Side-chain swaps in a minibinder against an archaeal transcriptional repressor

The surface this binder covers is mostly helical, with exposed tyrosines and small nonpolar side chains bordered by charged and polar ones. It belongs to a transcriptional repressor from a Candidatus Jordarchaeia archaeon. The 64-residue minibinder meets it with its first and third helices and with loops.

Target: MEDNIEKFIEVLRKKGHKVTPQRIELFKVIKSSKHPTAEEIYQLVKKDYPTVSPATVYKTIELLRGMGEIQEISVVDGKIRYETNMTPHVNIHCLECGRVEDIYLEKIKELDDELMDKSRYEIVSQSHDYFGYCPECKKKKPSE

Starting binder: MIDPNDPRDVHALGRLFAAVGFDDDMDPEGKRRALRKLRRLGVSRSAIEAFFALFEDRLDAALQ

Modelled complex:
Amino acid sequence: MEDNIEKFIEVLRKKGHKVTPQRIELFKVIKSSKHPTAEEIYQLVKKDYPTVSPATVYKTIELLRGMGEIQEISVVDGKIRYETNMTPHVNIHCLECGRVEDIYLEKIKELDDELMDKSRYEIVSQSHDYFGYCPECKKKKPSE
Amino acid sequence: MIDPNDPRDVHALGRLFAAVGFDDDMDPEGKRRALRKLRRLGVSRSAIEAFFALFEDRLDAALQ
Repeated sequence: MEDNIEKFIEVLRKKGHKVTPQRIELFKVIKSSKHPTAEEIYQLVKKDYPTVSPATVYKTIELLRGMGEIQEISVVDGKIRYETNMTPHVNIHCLECGRVEDIYLEKIKELDDELMDKSRYEIVSQSHDYFGYCPECKKKKPSE
Repeated sequence: MIDPNDPRDVHALGRLFAAVGFDDDMDPEGKRRALRKLRRLGVSRSAIEAFFALFEDRLDAALQ
């Protein structure tokens, strides 16, 4: 947490952005949240900083996106959610409830290596998204 | 046109707020300038108010 905060502060200063307690709290809330929406981030930060506006939440989100610290992810519930963990992994989306879960597989690196070998490309980025039914929604599926 | 009931439109409006530089730390004149930029981009005053209302917040009347 502290190392990530220090990197955030350093990048803010490098880009000429003001370092404020509100931005620090936004960073902490965002990085500790699992696939949050902007609305969820706003509600969490408002608890400690009641004067925060939705506009400032979006400004911080866009700053972090430009820094590569988060990215938008595809969801089935019509909401825009953010991936806050940039370590390579798989996102699994539930087609019923819209839940997004992270799965960490060492085979992702093996896939990248094989693709580089076979294609002769240097792989610089990827995302892996799977769609299905979470355990709770699988019980409700009418396909028995 | 921005539909405050469409999450994609609300998200696009939030990104527009970021692009025009609206920030809680600005003085009232800076905030008014940012809001005027939004209106020049075609965002209505009612859409701005609806955006804040969706987050259960209020745009300061002094900025209108």

All structures here, and all calls on whether a swap strengthens, weakens or maintains binding, are computed rather than measured. Each trial starts from the best design so far, and only improvements carry forward. Residues are the binder's unless marked as the target's.

1. H11N replaces a first-helix histidine that rests against target Y58, I80 and Y82 and hydrogen-bonds to target E72 and Y82. E49N changes a residue off the interface. With both introduced, the predicted verdict is no real change, and neither is kept. N11 retains the hydrogen bonds but packs only against target I80, so the histidine ring looks dispensable.

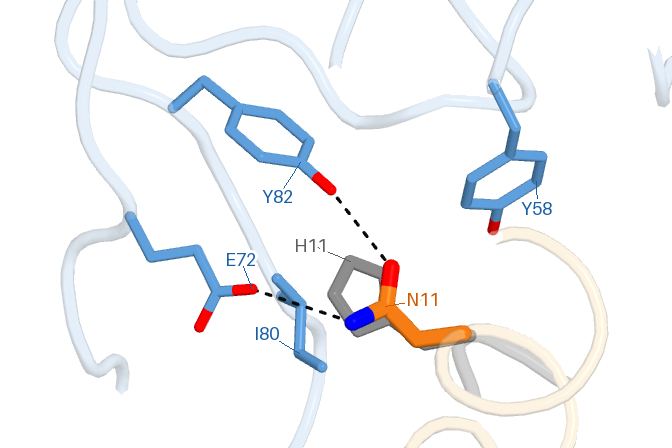
H11N beside target Y58, E72, I80 and Y82, with the old side chain gray, the new one orange and target residues blue. In every panel, a dashed line is a polar contact in that particular model; the text goes by what most predictions agree on, which may be fewer bonds.

2. G21A and F22Y alter a loop where G21 grazes target K59 and F22 lies on target A55, while F52I alters a third-helix contact with target P54. The variant is predicted to bind less strongly. It has no reliable placement, which leaves the cause open, though the loop may need glycine's flexibility.

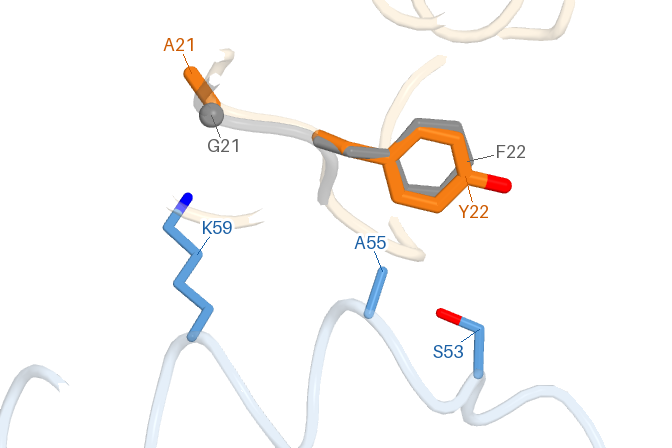
F22Y and G21A near target S53, A55 and K59.

3. D23W replaces an aspartate salt-bridged to target R23 and K59. F51V and F55L replace third-helix rings on target P54 and Y58, with F55 also reaching target A38, E39 and Y42. The swaps are predicted to hurt badly. No trustworthy complex emerges, plausibly because charge pairing and aromatic packing go at once.

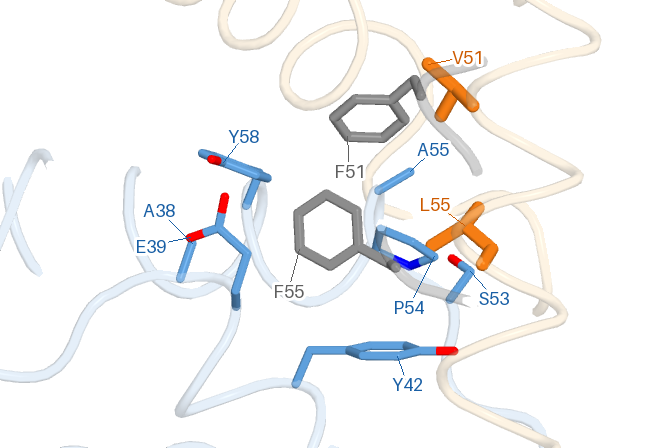
F55L and F51V, overlaid on the earlier pose, with target Y42, P54 and Y58.

4. F17M changes a first-helix contact with target A55, and D25R a loop residue skimming target K18, T20 and R23. The pair is expected to make the binder inferior. Its placement is uncertain, but the target's nearby positive charges may repel the arginine.

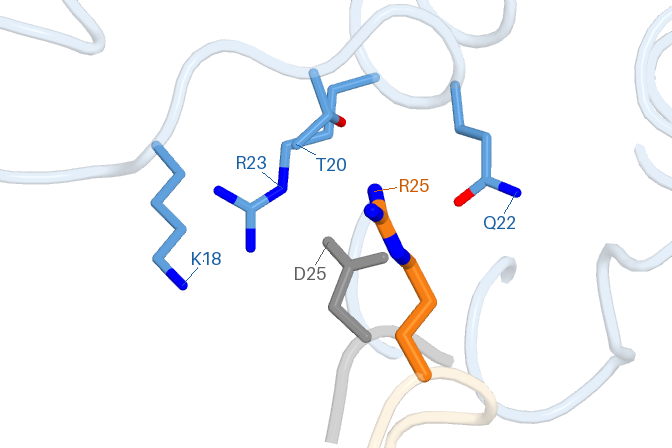
D25R near target K18, T20, Q22 and R23.

5. F55A removes the ring lying against target Y42, P54 and Y58. D25I and E56L replace loop acids loosely touching the target around its R23 and K46, respectively. The computed verdict is severe impairment, with no dependable pose. An emptied F55 site is a likely contributor, though it is not tested alone.

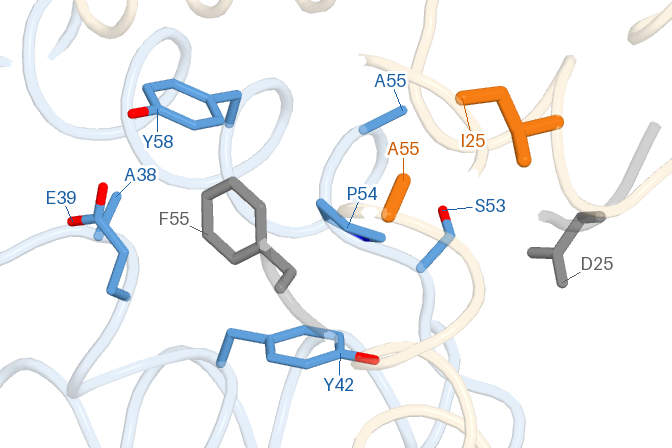
F55A and D25I, overlaid on the earlier pose, with target A38, Y42, P54 and Y58.

6. H11W enlarges the residue on target Y58, I80 and Y82, and G14V adds a side chain where the first helix just brushes target Y58. In the model, this variant binds far less strongly. It finds no clear position, perhaps because the added bulk holds the helix off the surface.

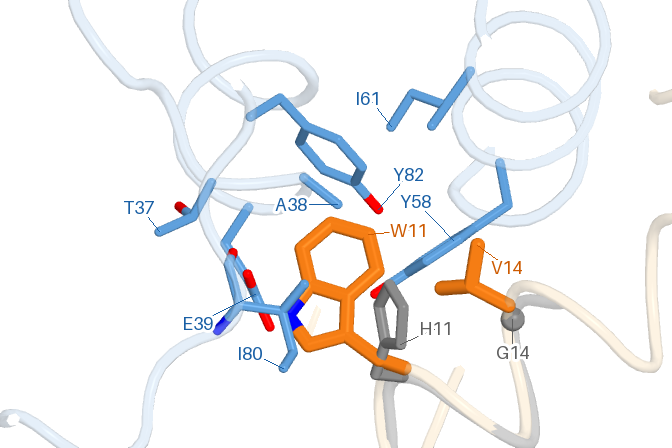
H11W and G14V, overlaid on the earlier pose, with target Y58, I61, I80 and Y82.

7. H11L replaces the histidine hydrogen-bonded to target E72 and Y82, and E56G trims a residue grazing target Y42, Q43 and K46. The change is predicted to help, and both swaps carry forward. L11 packs against target Y58 and I80 without hydrogen bonds, P7 now meets target I80, and G56 makes no lasting contact. Nonpolar packing may suit this patch, although glycine could also relax the loop after the third helix.

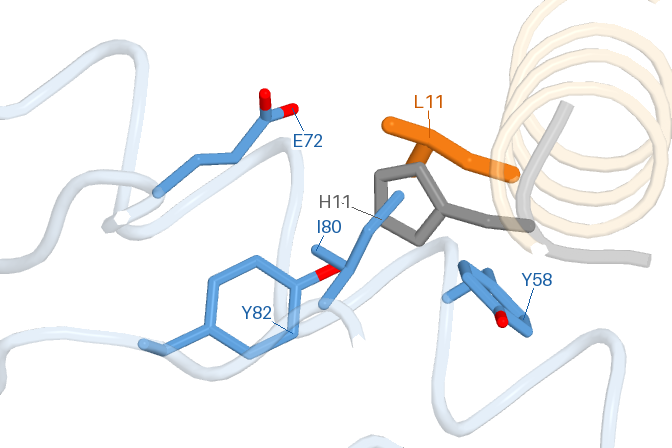
H11L with target Y58, E72, I80 and Y82.

8. F52Y adds a hydroxyl to the ring on target S53 and P54, and F55H puts a smaller, polar ring against target Y42, P54 and Y58. The modelled binder is far inferior to the best design so far. Its contacts cannot be trusted, but burying polar groups here may be costly.

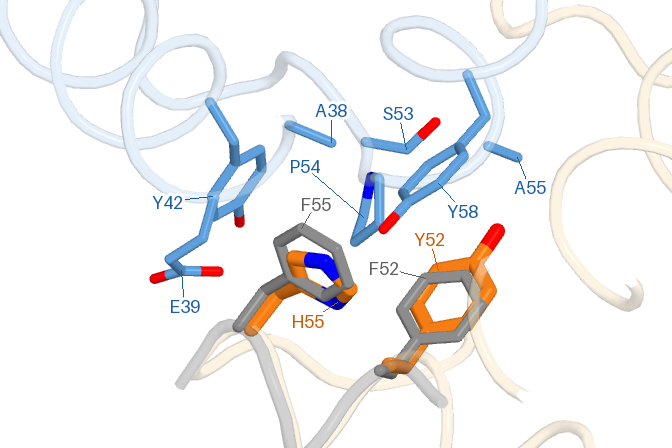
F55H and F52Y with target Y42, S53, P54 and Y58.

9. I2F and A19E change residues with no stable target contact, and F22Y changes the ring on target A55. The predicted verdict is improvement, and all three are kept. Y22 still lies on target A55 and the other two remain uninvolved, so the contacts do not explain the gain. In hindsight, G21A or F52I looks the likelier problem in trial 2.

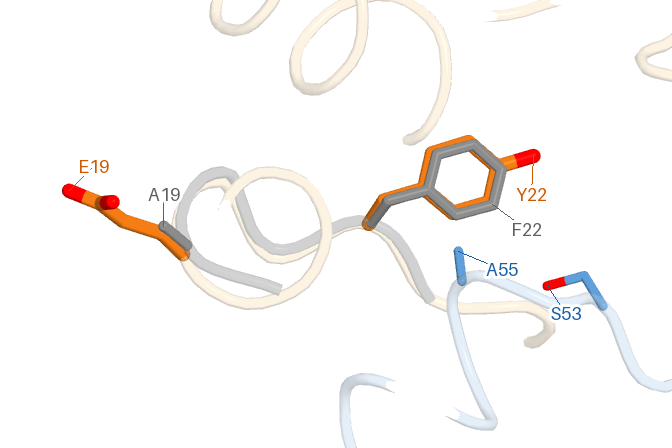
F22Y and A19E with target S53 and A55.

10. R15Y replaces a first-helix arginine salt-bridged to target E62 and E72, though close to target R65. F55Y adds a hydroxyl to the ring by target A38 and Y42. Predicted binding is much weaker, with no credible pose. Lost charge pairing, a crowded hydroxyl or both could be responsible.

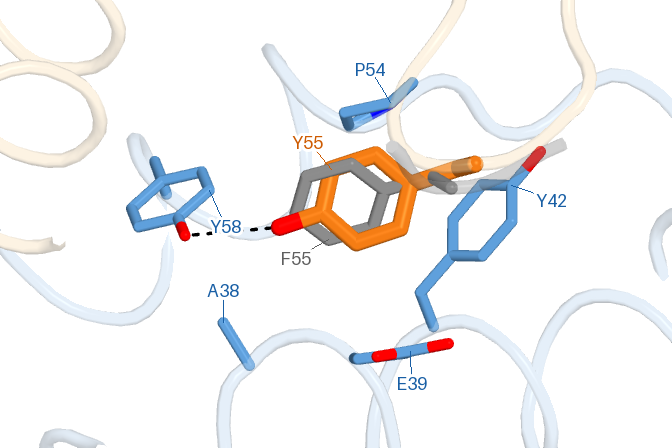
F55Y with target A38, E39, Y42, P54 and Y58.

11. P7I changes the first-helix proline on target I80. D57T changes a loop aspartate that hydrogen-bonds to target Y42 and touches target P54. By computation, the pair hurts greatly. The binding geometry is unresolved; threonine may miss the hydrogen bond, or proline may be needed to shape the helix start.

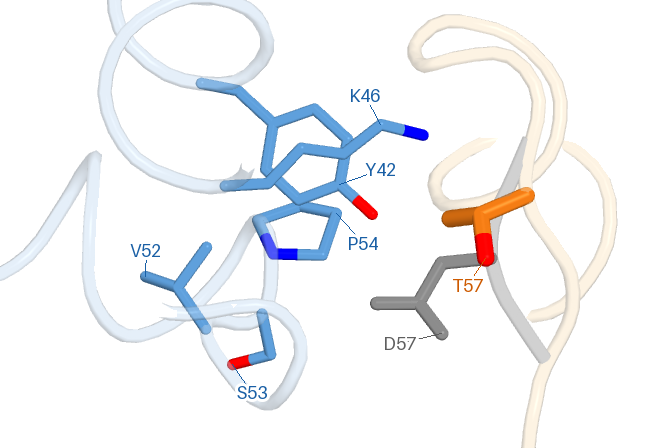
D57T near target Y42, K46 and P54.

12. V10D and Y22D put acids where the first helix grazes target Y58 and the loop covers target A55. They are expected to leave the binder far inferior. No convincing complex forms in the model, possibly because carboxylates shed water at a cost and replace little of the lost packing.

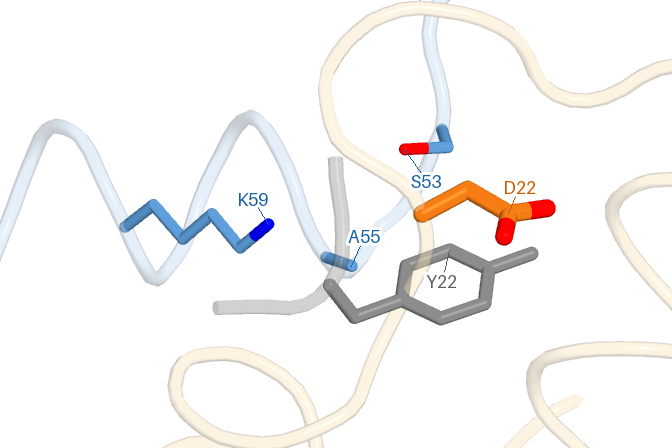
Y22D near target S53, A55 and K59.

13. A18W enlarges a first-helix alanine tucked against target K59 and E62, while F51I and F52N replace rings on target P54. The computed verdict is heavy impairment, without a reliable placement. Crowding at position 18 and lost cover over the target proline are both plausible.

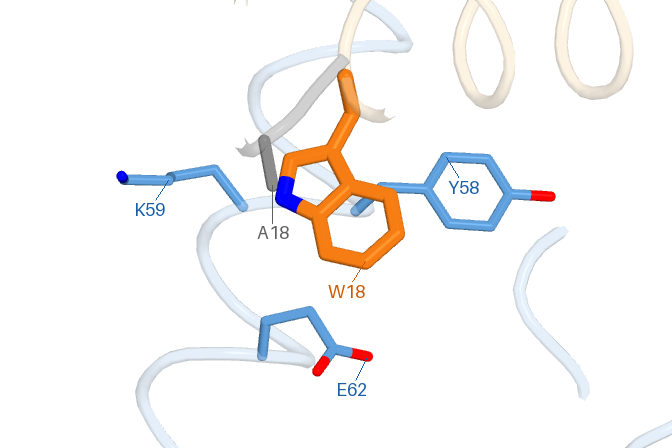
A18W with target Y58, K59 and E62.

14. F51W and F55M reshape the two phenylalanines that share target P54 and Y58. This variant is predicted to bind far less strongly, and its pose is uncertain. Both replacements are hydrophobic, which suggests that shape matters here as well.

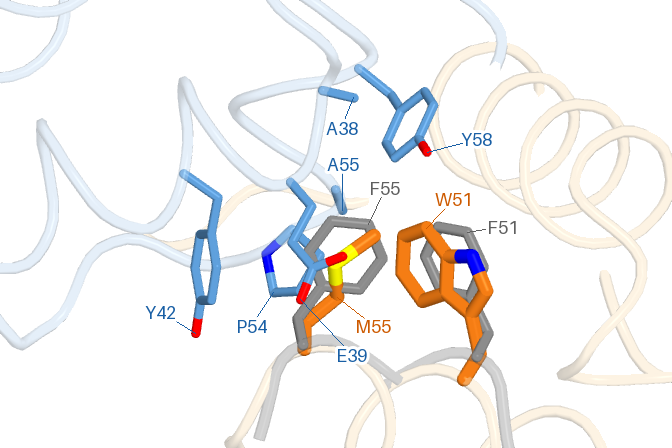
F55M and F51W with target Y42, P54, A55 and Y58.

15. F52W enlarges the ring on target S53 and P54, and L54H changes a third-helix residue with no regular target partner. The change helps in the model, and both swaps carry forward. W52 extends onto target A55 and H54 packs and hydrogen-bonds with target E39, while D57 leaves target P54. Either new contact could account for the gain.

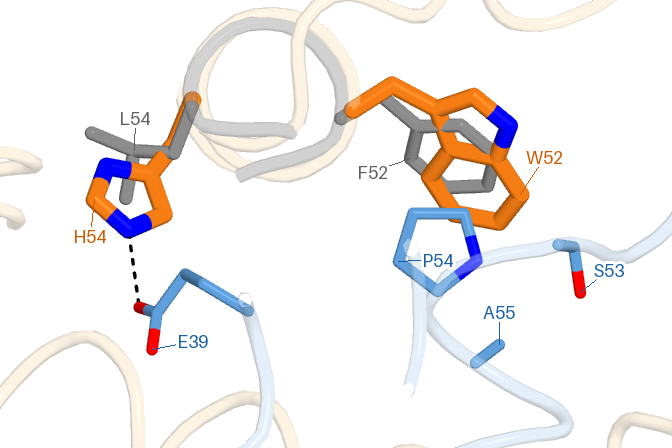
F52W and L54H with target E39, S53, P54 and A55.

16. L11N replaces the leucine on target I80, and F51I the ring on target P54 and Y58. The predicted binder is inferior to the best design so far. N11 hydrogen-bonds to target R65 and E72, and I51 keeps only target Y58. F2 and V10 gain contact with target Y58 and P7 with target E72, but R15 loses its bridge to target E72, A18 leaves target E62, and D23 leaves target K59. The interface seems to shift, with the new contacts failing to repay the lost ones.

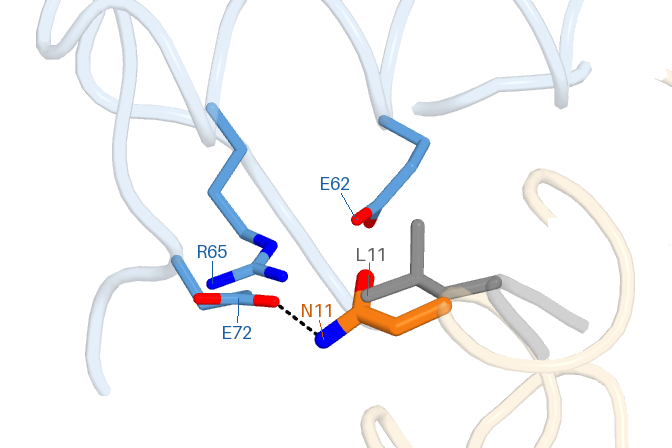
L11N with target E62, R65 and E72, the old binder overlaid on the new pose.

The overall best is the design from trial 15, predicted to bind far better than the start and confidently placed on the target. It carries I2F, H11L, A19E, F22Y, F52W, L54H and E56G.

Final binder: MFDPNDPRDVLALGRLFAEVGYDDDMDPEGKRRALRKLRRLGVSRSAIEAFWAHFGDRLDAALQ

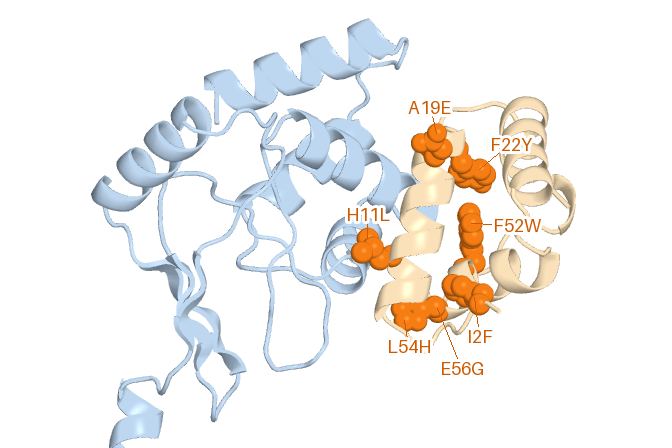
The final complex, with the target pale blue, the binder pale orange and side chains that differ from the start as orange spheres.

The predictions favor an aromatic cluster of F51, W52 and F55 around target P54, with F17 and Y22 covering target A55. Every variant lacking F55 fares far worse, although each carries other swaps too. On the first helix, they favor a medium nonpolar residue at 11 against target I80, proline at 7, small residues at 14 and 18, and R15 pairing with target E62 and E72.

Around this core, the favored design matches the target's polar groups. D23 and D25 pair with target R23, H54 bonds to target E39, and D57 engages target Y42 and K46. D24, never varied, hydrogen-bonds to target Q22, S53 and T56. Since all swaps come in groups, the cautions are inferences: avoid shrinking the aromatic cluster, adding bulk where the first helix sits close, putting acids on nonpolar contacts, and removing or reversing the complementary charges.